The target is a ComEA family DNA-binding protein from the Pseudomonas aeruginosa group.

Target sequence: FMERIPTAEVVNINTADEATLVRGLNGVGEVKAKAIVEYRTAHGPFVSLDQLLEVKGVGPALLEKNRERIAIE

Starting nanobody, numbered sequentially like the target: QVQLQESGGGLVQAGGSLRLSCAVSGSVFKIYSMDWYRQAPGKQRELVASLNRKGRTYYADSVKGRFTITRDNAKNTVYLQMNSLKPEDTAVYYCHADVTTPGPRRTRYEYWGQGTQVTVSS

The predicted pose of the binder on its target:
Amino acid sequence: FMERIPTAEVVNINTADEATLVRGLNGVGEVKAKAIVEYRTAHGPFVSLDQLLEVKGVGPALLEKNRERIAIE
Amino acid sequence: QVQLQESGGGLVQAGGSLRLSCAVSGSVFKIYSMDWYRQAPGKQRELVASLNRKGRTYYADSVKGRFTITRDNAKNTVYLQMNSLKPEDTAVYYCHADVTTPGPRRTRYEYWGQGTQVTVSS
């Protein structure tokens, strides 16, 4: 018997604080979580998830492995 | 399900204009944002523009001021107006939809069109 581990809760990229981003997203530590929050503070809320590629340290691989974990509204 | 169909690509001289269309059908109420990407041969696909449900837009620096993304809700169609085209804009352009699924498990997250070729001659 292998019980599926509950999927991590969906993280709202526009409202989650740094701690929530670190807990909820694979491959996102304190540095990247800070970069995400700094980006949306400077440029306004993300218009699309794909805009995350503009954040320093966030590349296509990181976005794709987290896409199902992220909500934007 | 959501289906996306691009049209409007073609051959154009540098300095010219084209308007791409992305016809959207299916469960359109689930769509949070519509995006245009492009991919030139041998290069990675890159985000060009986004338009979300709230009407906010994003443009890549390489196209800002030249490209405009708009939406016609009556026709469920998203447009990319491309002005002052350069040979560097030559690529296959893809329409992309990001969907939002409420709740603790996200089971739908994106759809892609098949792409339309844009070729800008010098």
């Amino acid at each position: 018997f292998m019980e599926r581990i509950p999927t991590a809760e969906v993280v709202n990229i526009n409202t989650a604080d740094e701690a929530t981003l670190v807990r909820g997203l694979n491959g996102v530590g304190e540095v990247k979580a800070k970069a995400i929050v700094e980006y949306r503070t400077a440029h306004g809320p993300f218009v699309s998830l794909d805009q995350l590629l503009e954040v320093k340290g966030v590349g296509p691989a990181l976005l794709e492995k987290n896409r199902e974990r992220i909500a934007i509204e | 399900q959501v289906q996306l169909q691009e049209s409007g690509g073609g051959l154009v001289q540098a300095g010219g204009s084209l308007r791409l269309s992305c016809a959207v059908s299916g469960s359109v109420f689930k769509i949070y944002s519509m995006d245009w990407y492009r991919q030139a041969p041998g290069k990675q696909r890159e985000l060009v523009a986004s338009l979300n449900r709230k009407g906010r837009t994003y443009y890549a620096d390489s196209v800002k001021g030249r490209f405009t993304i708009t939406r016609d809700n009556a026709k469920n169609t998203v447009y990319l107006q491309m002005n002052s085209l350069k040979p560097e804009d030559t690529a296959v352009y893809y329409c992309h939809a990001d969907v939002t699924t409420p709740g603790p498990r996200r089971t739908r997250y994106e759809y892609w069109g098949q792409g339309t070729q844009v070729t800008v001659s010098s």

All structures here are predictions, and every statement about binding is computed from them rather than measured.

The first variant combines the binder replacements S50->H, P104->V and R105->Y. In CDR2, S50 hydrogen-bonds to target S48, while P104 and R105 in CDR3 only graze the region around target T7. The variant ranks far below the starting design, which remains the template. No reliable complex is predicted. Histidine may be too bulky for the serine's site, though the three effects cannot be separated.

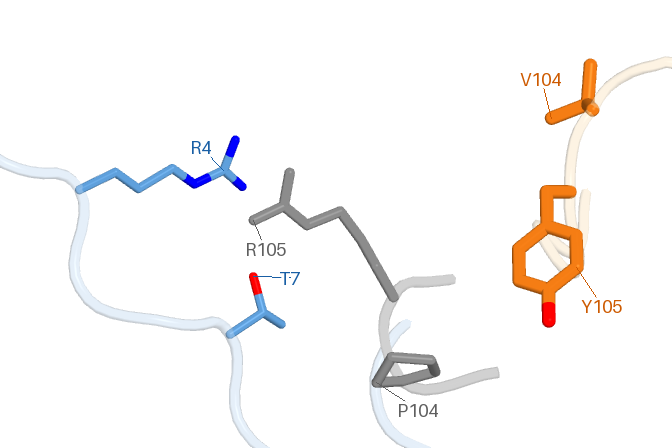
R105->Y and P104->V overlaid on the template pose near target R4 and T7, with old side chains gray, new ones orange and target residues blue. In every panel, a dashed line is a polar contact in that particular model; the description keeps to bonds found in a majority of the models.

Y32->I and R53->Y alter two residues at the target's C-terminus, where binder Y32 lies against I72 and E73 and binder R53 forms a salt bridge with E73. Computed binding goes down sharply. The placement of the nanobody becomes uncertain, plausibly because an aromatic contact and a charge pair disappear together.

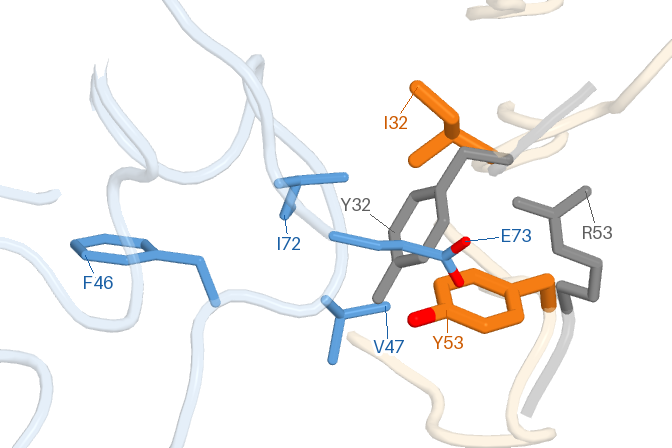
Y32->I and R53->Y overlaid on the template pose, with target F46, V47, I72 and E73.

Next come Y58->W and P102->G. Binder Y58 in CDR2 rests on target V47, Q51 and E54 and hydrogen-bonds to E54, whereas P102 in CDR3 makes no lasting contact. This variant ranks higher and becomes the template. W58 covers the same three residues without the hydrogen bond, framework L47 now reaches target Q51, and G102 stays clear of the target. The broader indole ring probably packs this patch more fully.

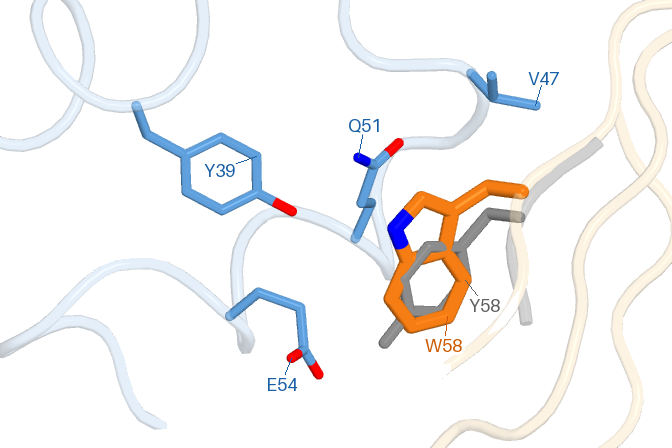
Y58->W beside target Y39, V47, Q51 and E54.

W58->Y restores tyrosine against target V47, Q51 and E54 while keeping G102. The reversal is expected to reduce affinity, so W58 stays. Tyrosine touches the same residues, but binder L47 loses its contact with Q51. This isolates a benefit of tryptophan that the glycine does not supply.

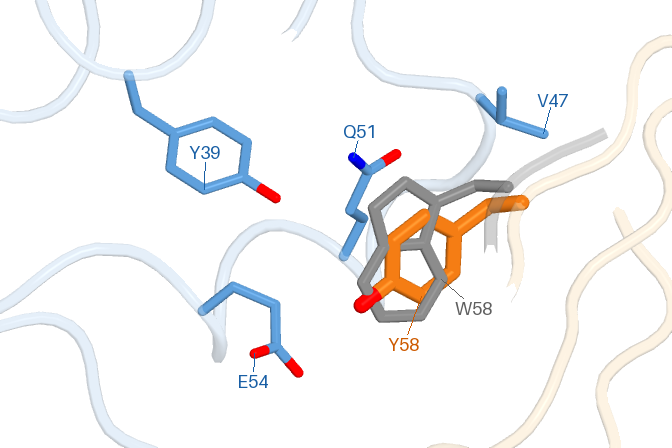
W58->Y beside target Y39, V47, Q51 and E54.

L51->D changes a CDR2 residue that only brushes target V47. The variant ranks much lower. D51 has no persistent target contact, and so small a change at the interface does not explain the result. The leucine may support the loop from within, where a charge would be poorly tolerated.

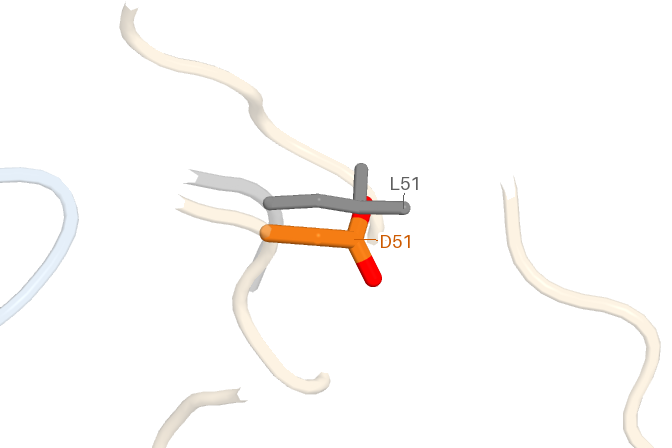
L51->D, with no target residue close enough to be drawn.

D35->T is paired with R105->K. Binder D35 in CDR1 hydrogen-bonds to target S48 in this template but sits near the like charge of D50, and R105 has no steady partner. Computed binding goes down. T35 barely reaches S48 and D50, K105 remains free, and binder L47 gains contact with target L53. Losing the hydrogen bond may cost more than relieving the repulsion gains.

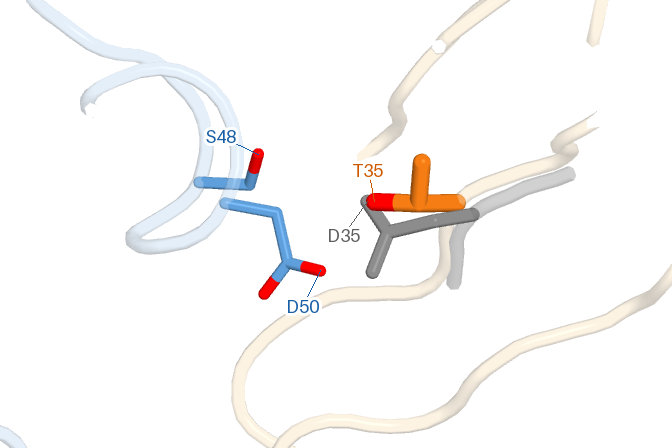
D35->T near target S48 and D50.

W58->N and R108->M involve both the tryptophan on target V47, Q51 and E54 and a CDR3 arginine that lies on target R67 and hydrogen-bonds to the I70 backbone. A large drop in rank follows. The prediction settles on no dependable arrangement, perhaps because asparagine covers little of the patch and methionine cannot donate the hydrogen bond.

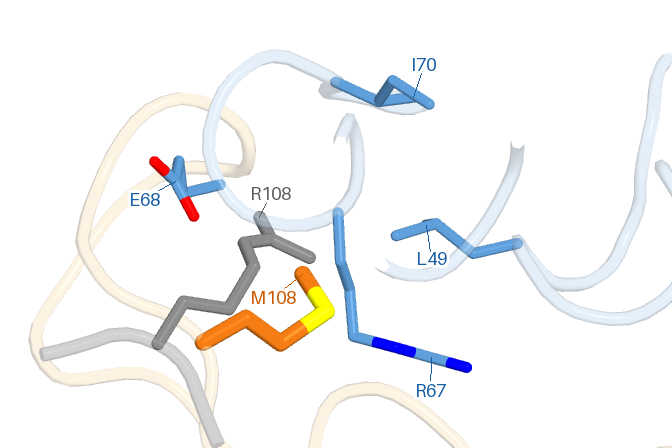
R108->M overlaid on the template pose, with target L49, R67, E68 and I70.

E110->S replaces a CDR3 glutamate that forms a salt bridge with target R67 but also lies near the acidic D50 and E64. The replacement is expected to enhance affinity and is carried forward. S110 only lightly touches E64 and R67. The pose shifts, bringing binder D98 against R67 and taking binder Y32 off target I72. Relief of repulsion likely outweighs the lost bridge, since D98 also pairs with R67.

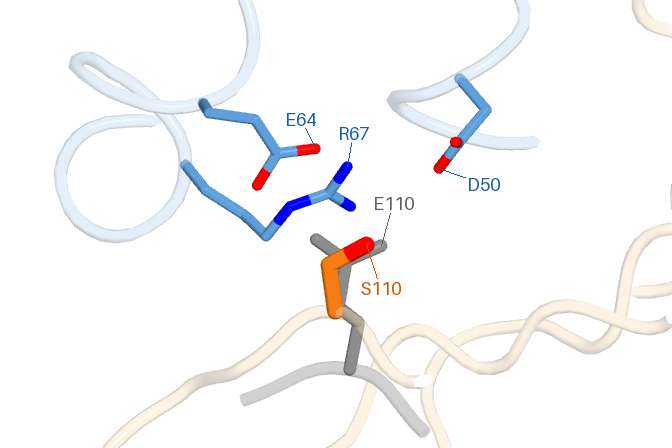
E110->S among target D50, E64 and R67.

S33->A, S50->R and D98->E are tested together. Binder S33 in CDR1 skims target S48, S50 hydrogen-bonds to it, and D98 bridges to target R67 close to D50. The result ranks far below the template. With no trustworthy complex to inspect, the cause is uncertain, but arginine may crowd S48 and the longer glutamate may misalign the salt bridge.

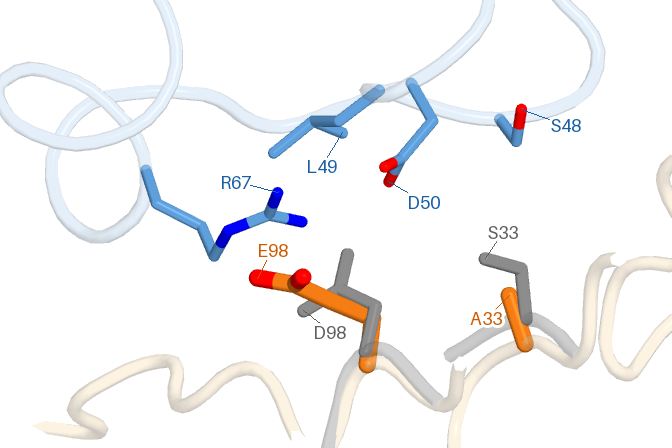
D98->E and S33->A overlaid on the template pose, with target S48, L49, D50 and R67.

Another variant carries K54->R, T57->V and Y109->E. Binder K54 in CDR2 forms a salt bridge with target E73, while T57 and Y109 make glancing contact with target V47 and R67, respectively. Computed binding goes up, and all three enter the template. R54 keeps the bridge and also packs against E73, V57 and E109 remain peripheral, and binder R108 gains contact with target E68. The broad guanidinium group may engage E73 better than lysine does, but no replacement can be credited individually.

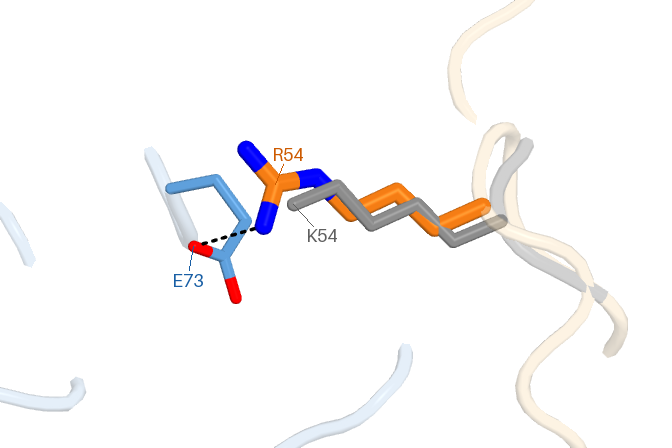
K54->R beside target E73.

S33->R acts alone on the serine at the edge of target S48. It is expected to reduce affinity greatly. No convincing pose emerges, which suggests that there is too little room for arginine, despite the nearby negative charge of target D50.

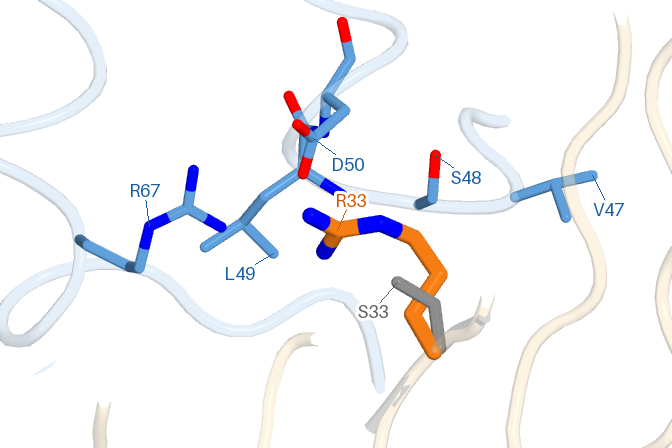
S33->R overlaid on the template pose, with target V47, S48, L49, D50 and R67.

S50->K exchanges the hydrogen-bond partner of target S48 for a long, positive side chain. This variant ranks far lower. The complex is no longer predicted with confidence. Because lysine is the only change, it points to a need for a small polar residue here, consistent with the histidine and arginine variants.

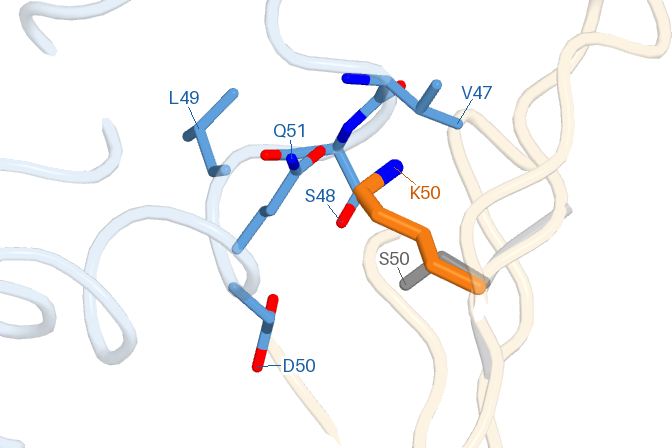
S50->K overlaid on the template pose, with target V47, S48, L49, D50 and Q51.

S33->R and S50->Y together replace both binder serines next to target S48. Computed binding falls steeply, and the pose is unresolved. Crowding is a likely cause, but R33 has this effect alone, so little can be concluded about tyrosine.

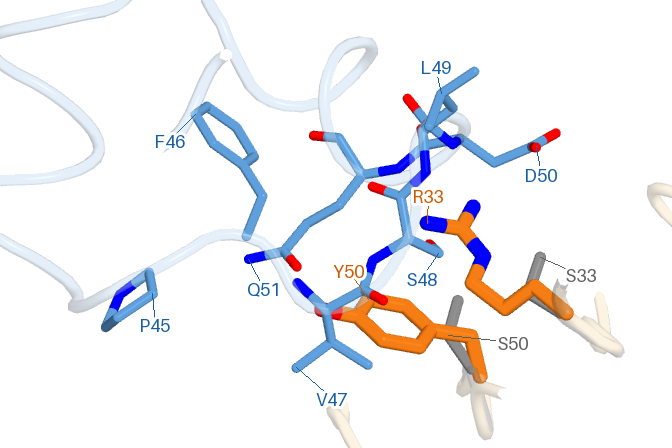
S33->R and S50->Y overlaid on the template pose, with target residues P45 through Q51.

N52->Y accompanies W58->S. Binder N52 in CDR2 packs against target V47 and hydrogen-bonds to its backbone, and W58 covers V47, Q51 and E54. The pair ranks well beneath the template, by a large margin. No stable placement is found, possibly because two of the main holds on V47 change at once.

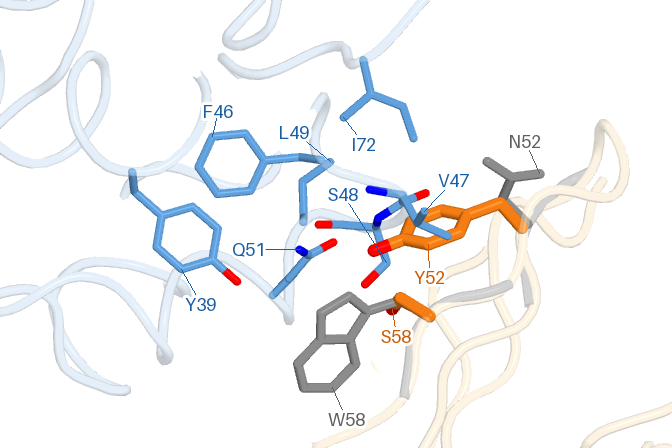
N52->Y and W58->S overlaid on the template pose, with target residues including Y39, V47, S48 and Q51.

N52->I and D98->N alter the binder's partners for the target V47 backbone and the R67 side chain. A large reduction in affinity is expected. The modelled complex is unreliable, but isoleucine's side chain cannot hydrogen-bond and asparagine cannot form a salt bridge, so either loss could be responsible.

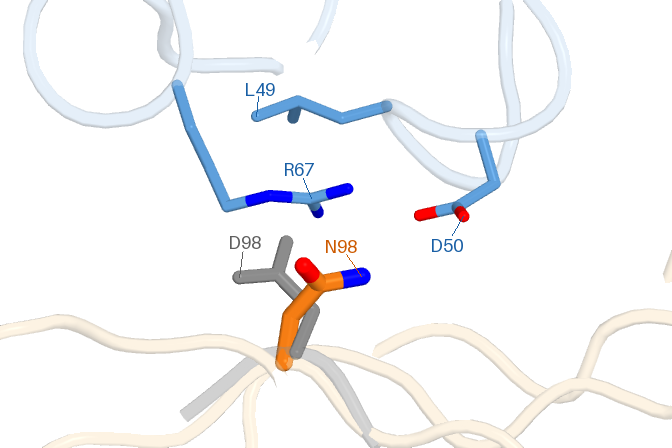
D98->N overlaid on the template pose, with target L49, D50 and R67.

S50->V and R54->N change the residues that hydrogen-bond to target S48 and pair with target E73. Computed binding goes down markedly. V50 packs against target V47 instead of bonding to S48, N54 has no consistent contact, and binder D35 stops packing against target D50. The added hydrophobic contact apparently cannot offset two lost polar interactions.

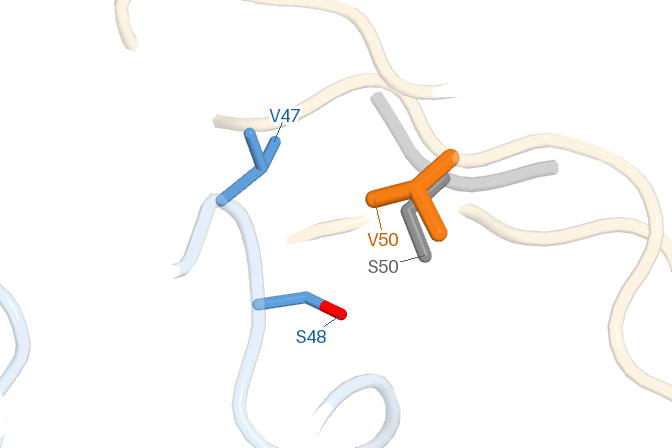
S50->V beside target V47 and S48.

R56->W and W58->T both concern target V47, on which binder R56 in CDR2 rests while W58 extends across to Q51 and E54. The variant ranks much lower and has no well-defined pose. A tryptophan at 56 seemingly cannot stand in for the one at 58, though it may also be disruptive itself.

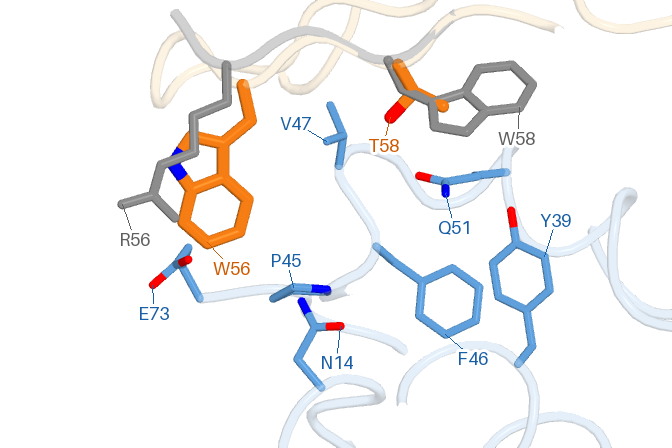
W58->T and R56->W overlaid on the template pose, with target residues including Y39, F46, V47 and Q51.

W58->D, R108->W and E109->Y span two loops. Binder W58 covers target V47, Q51 and E54, R108 lies along R67 and E68 and bonds to the R67 and I70 backbones, and E109 just reaches R67. Computed binding goes down heavily, and no credible complex results. Aspartate would bring a like charge toward E54, and tryptophan is unlikely to reproduce arginine's hydrogen bonds.

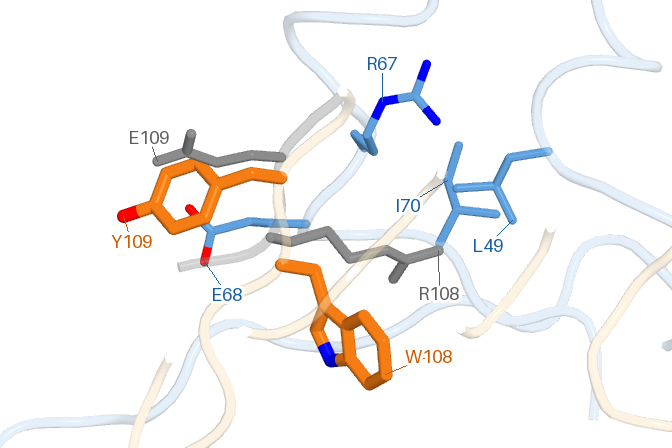
R108->W and E109->Y overlaid on the template pose, with target L49, R67, E68 and I70.

The best design overall carries K54->R, T57->V, Y58->W, P102->G, Y109->E and E110->S. It ranks far higher than the start, and its interface is predicted with confidence.

Final sequence: QVQLQESGGGLVQAGGSLRLSCAVSGSVFKIYSMDWYRQAPGKQRELVASLNRRGRVWYADSVKGRFTITRDNAKNTVYLQMNSLKPEDTAVYYCHADVTTGGPRRTRESYWGQGTQVTVSS

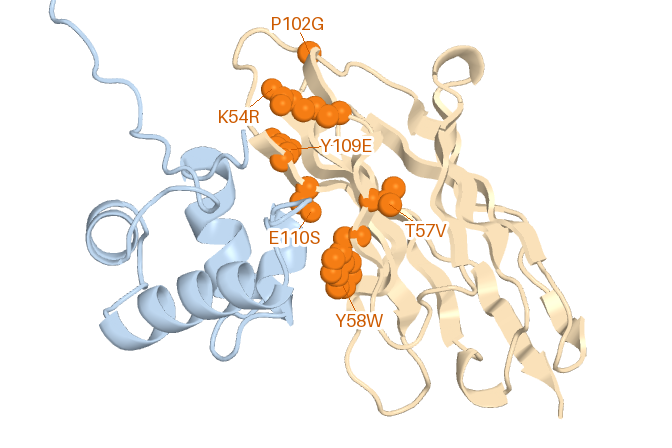
The final complex, with the target pale blue, the binder pale orange and side chains that differ from the start as orange spheres.

The predictions favor a binder that holds three parts of this target. Around target V47 through E54, they favor tryptophan at binder position 58, a small hydrogen-bonding serine at 50 and a small residue at 33. N52 and R56 hold V47, while framework Y37 hydrogen-bonds to target D50 and L47 packs beside it. At target R67 through I70, they favor an acidic D98 for the salt bridge, R108 for backbone hydrogen bonds and a small neutral residue at 110. At target E73, they favor a positive side chain such as R54.

The single replacements give the firmest guidance on what to avoid: long basic side chains at binder positions 33 and 50, aspartate at 51, a return to tyrosine at 58, and glutamate at 110 near target D50 and E64. Small residues at 58 and the loss of N52, R54, D98 or R108 also appear unfavorable, although that evidence comes only from combined replacements.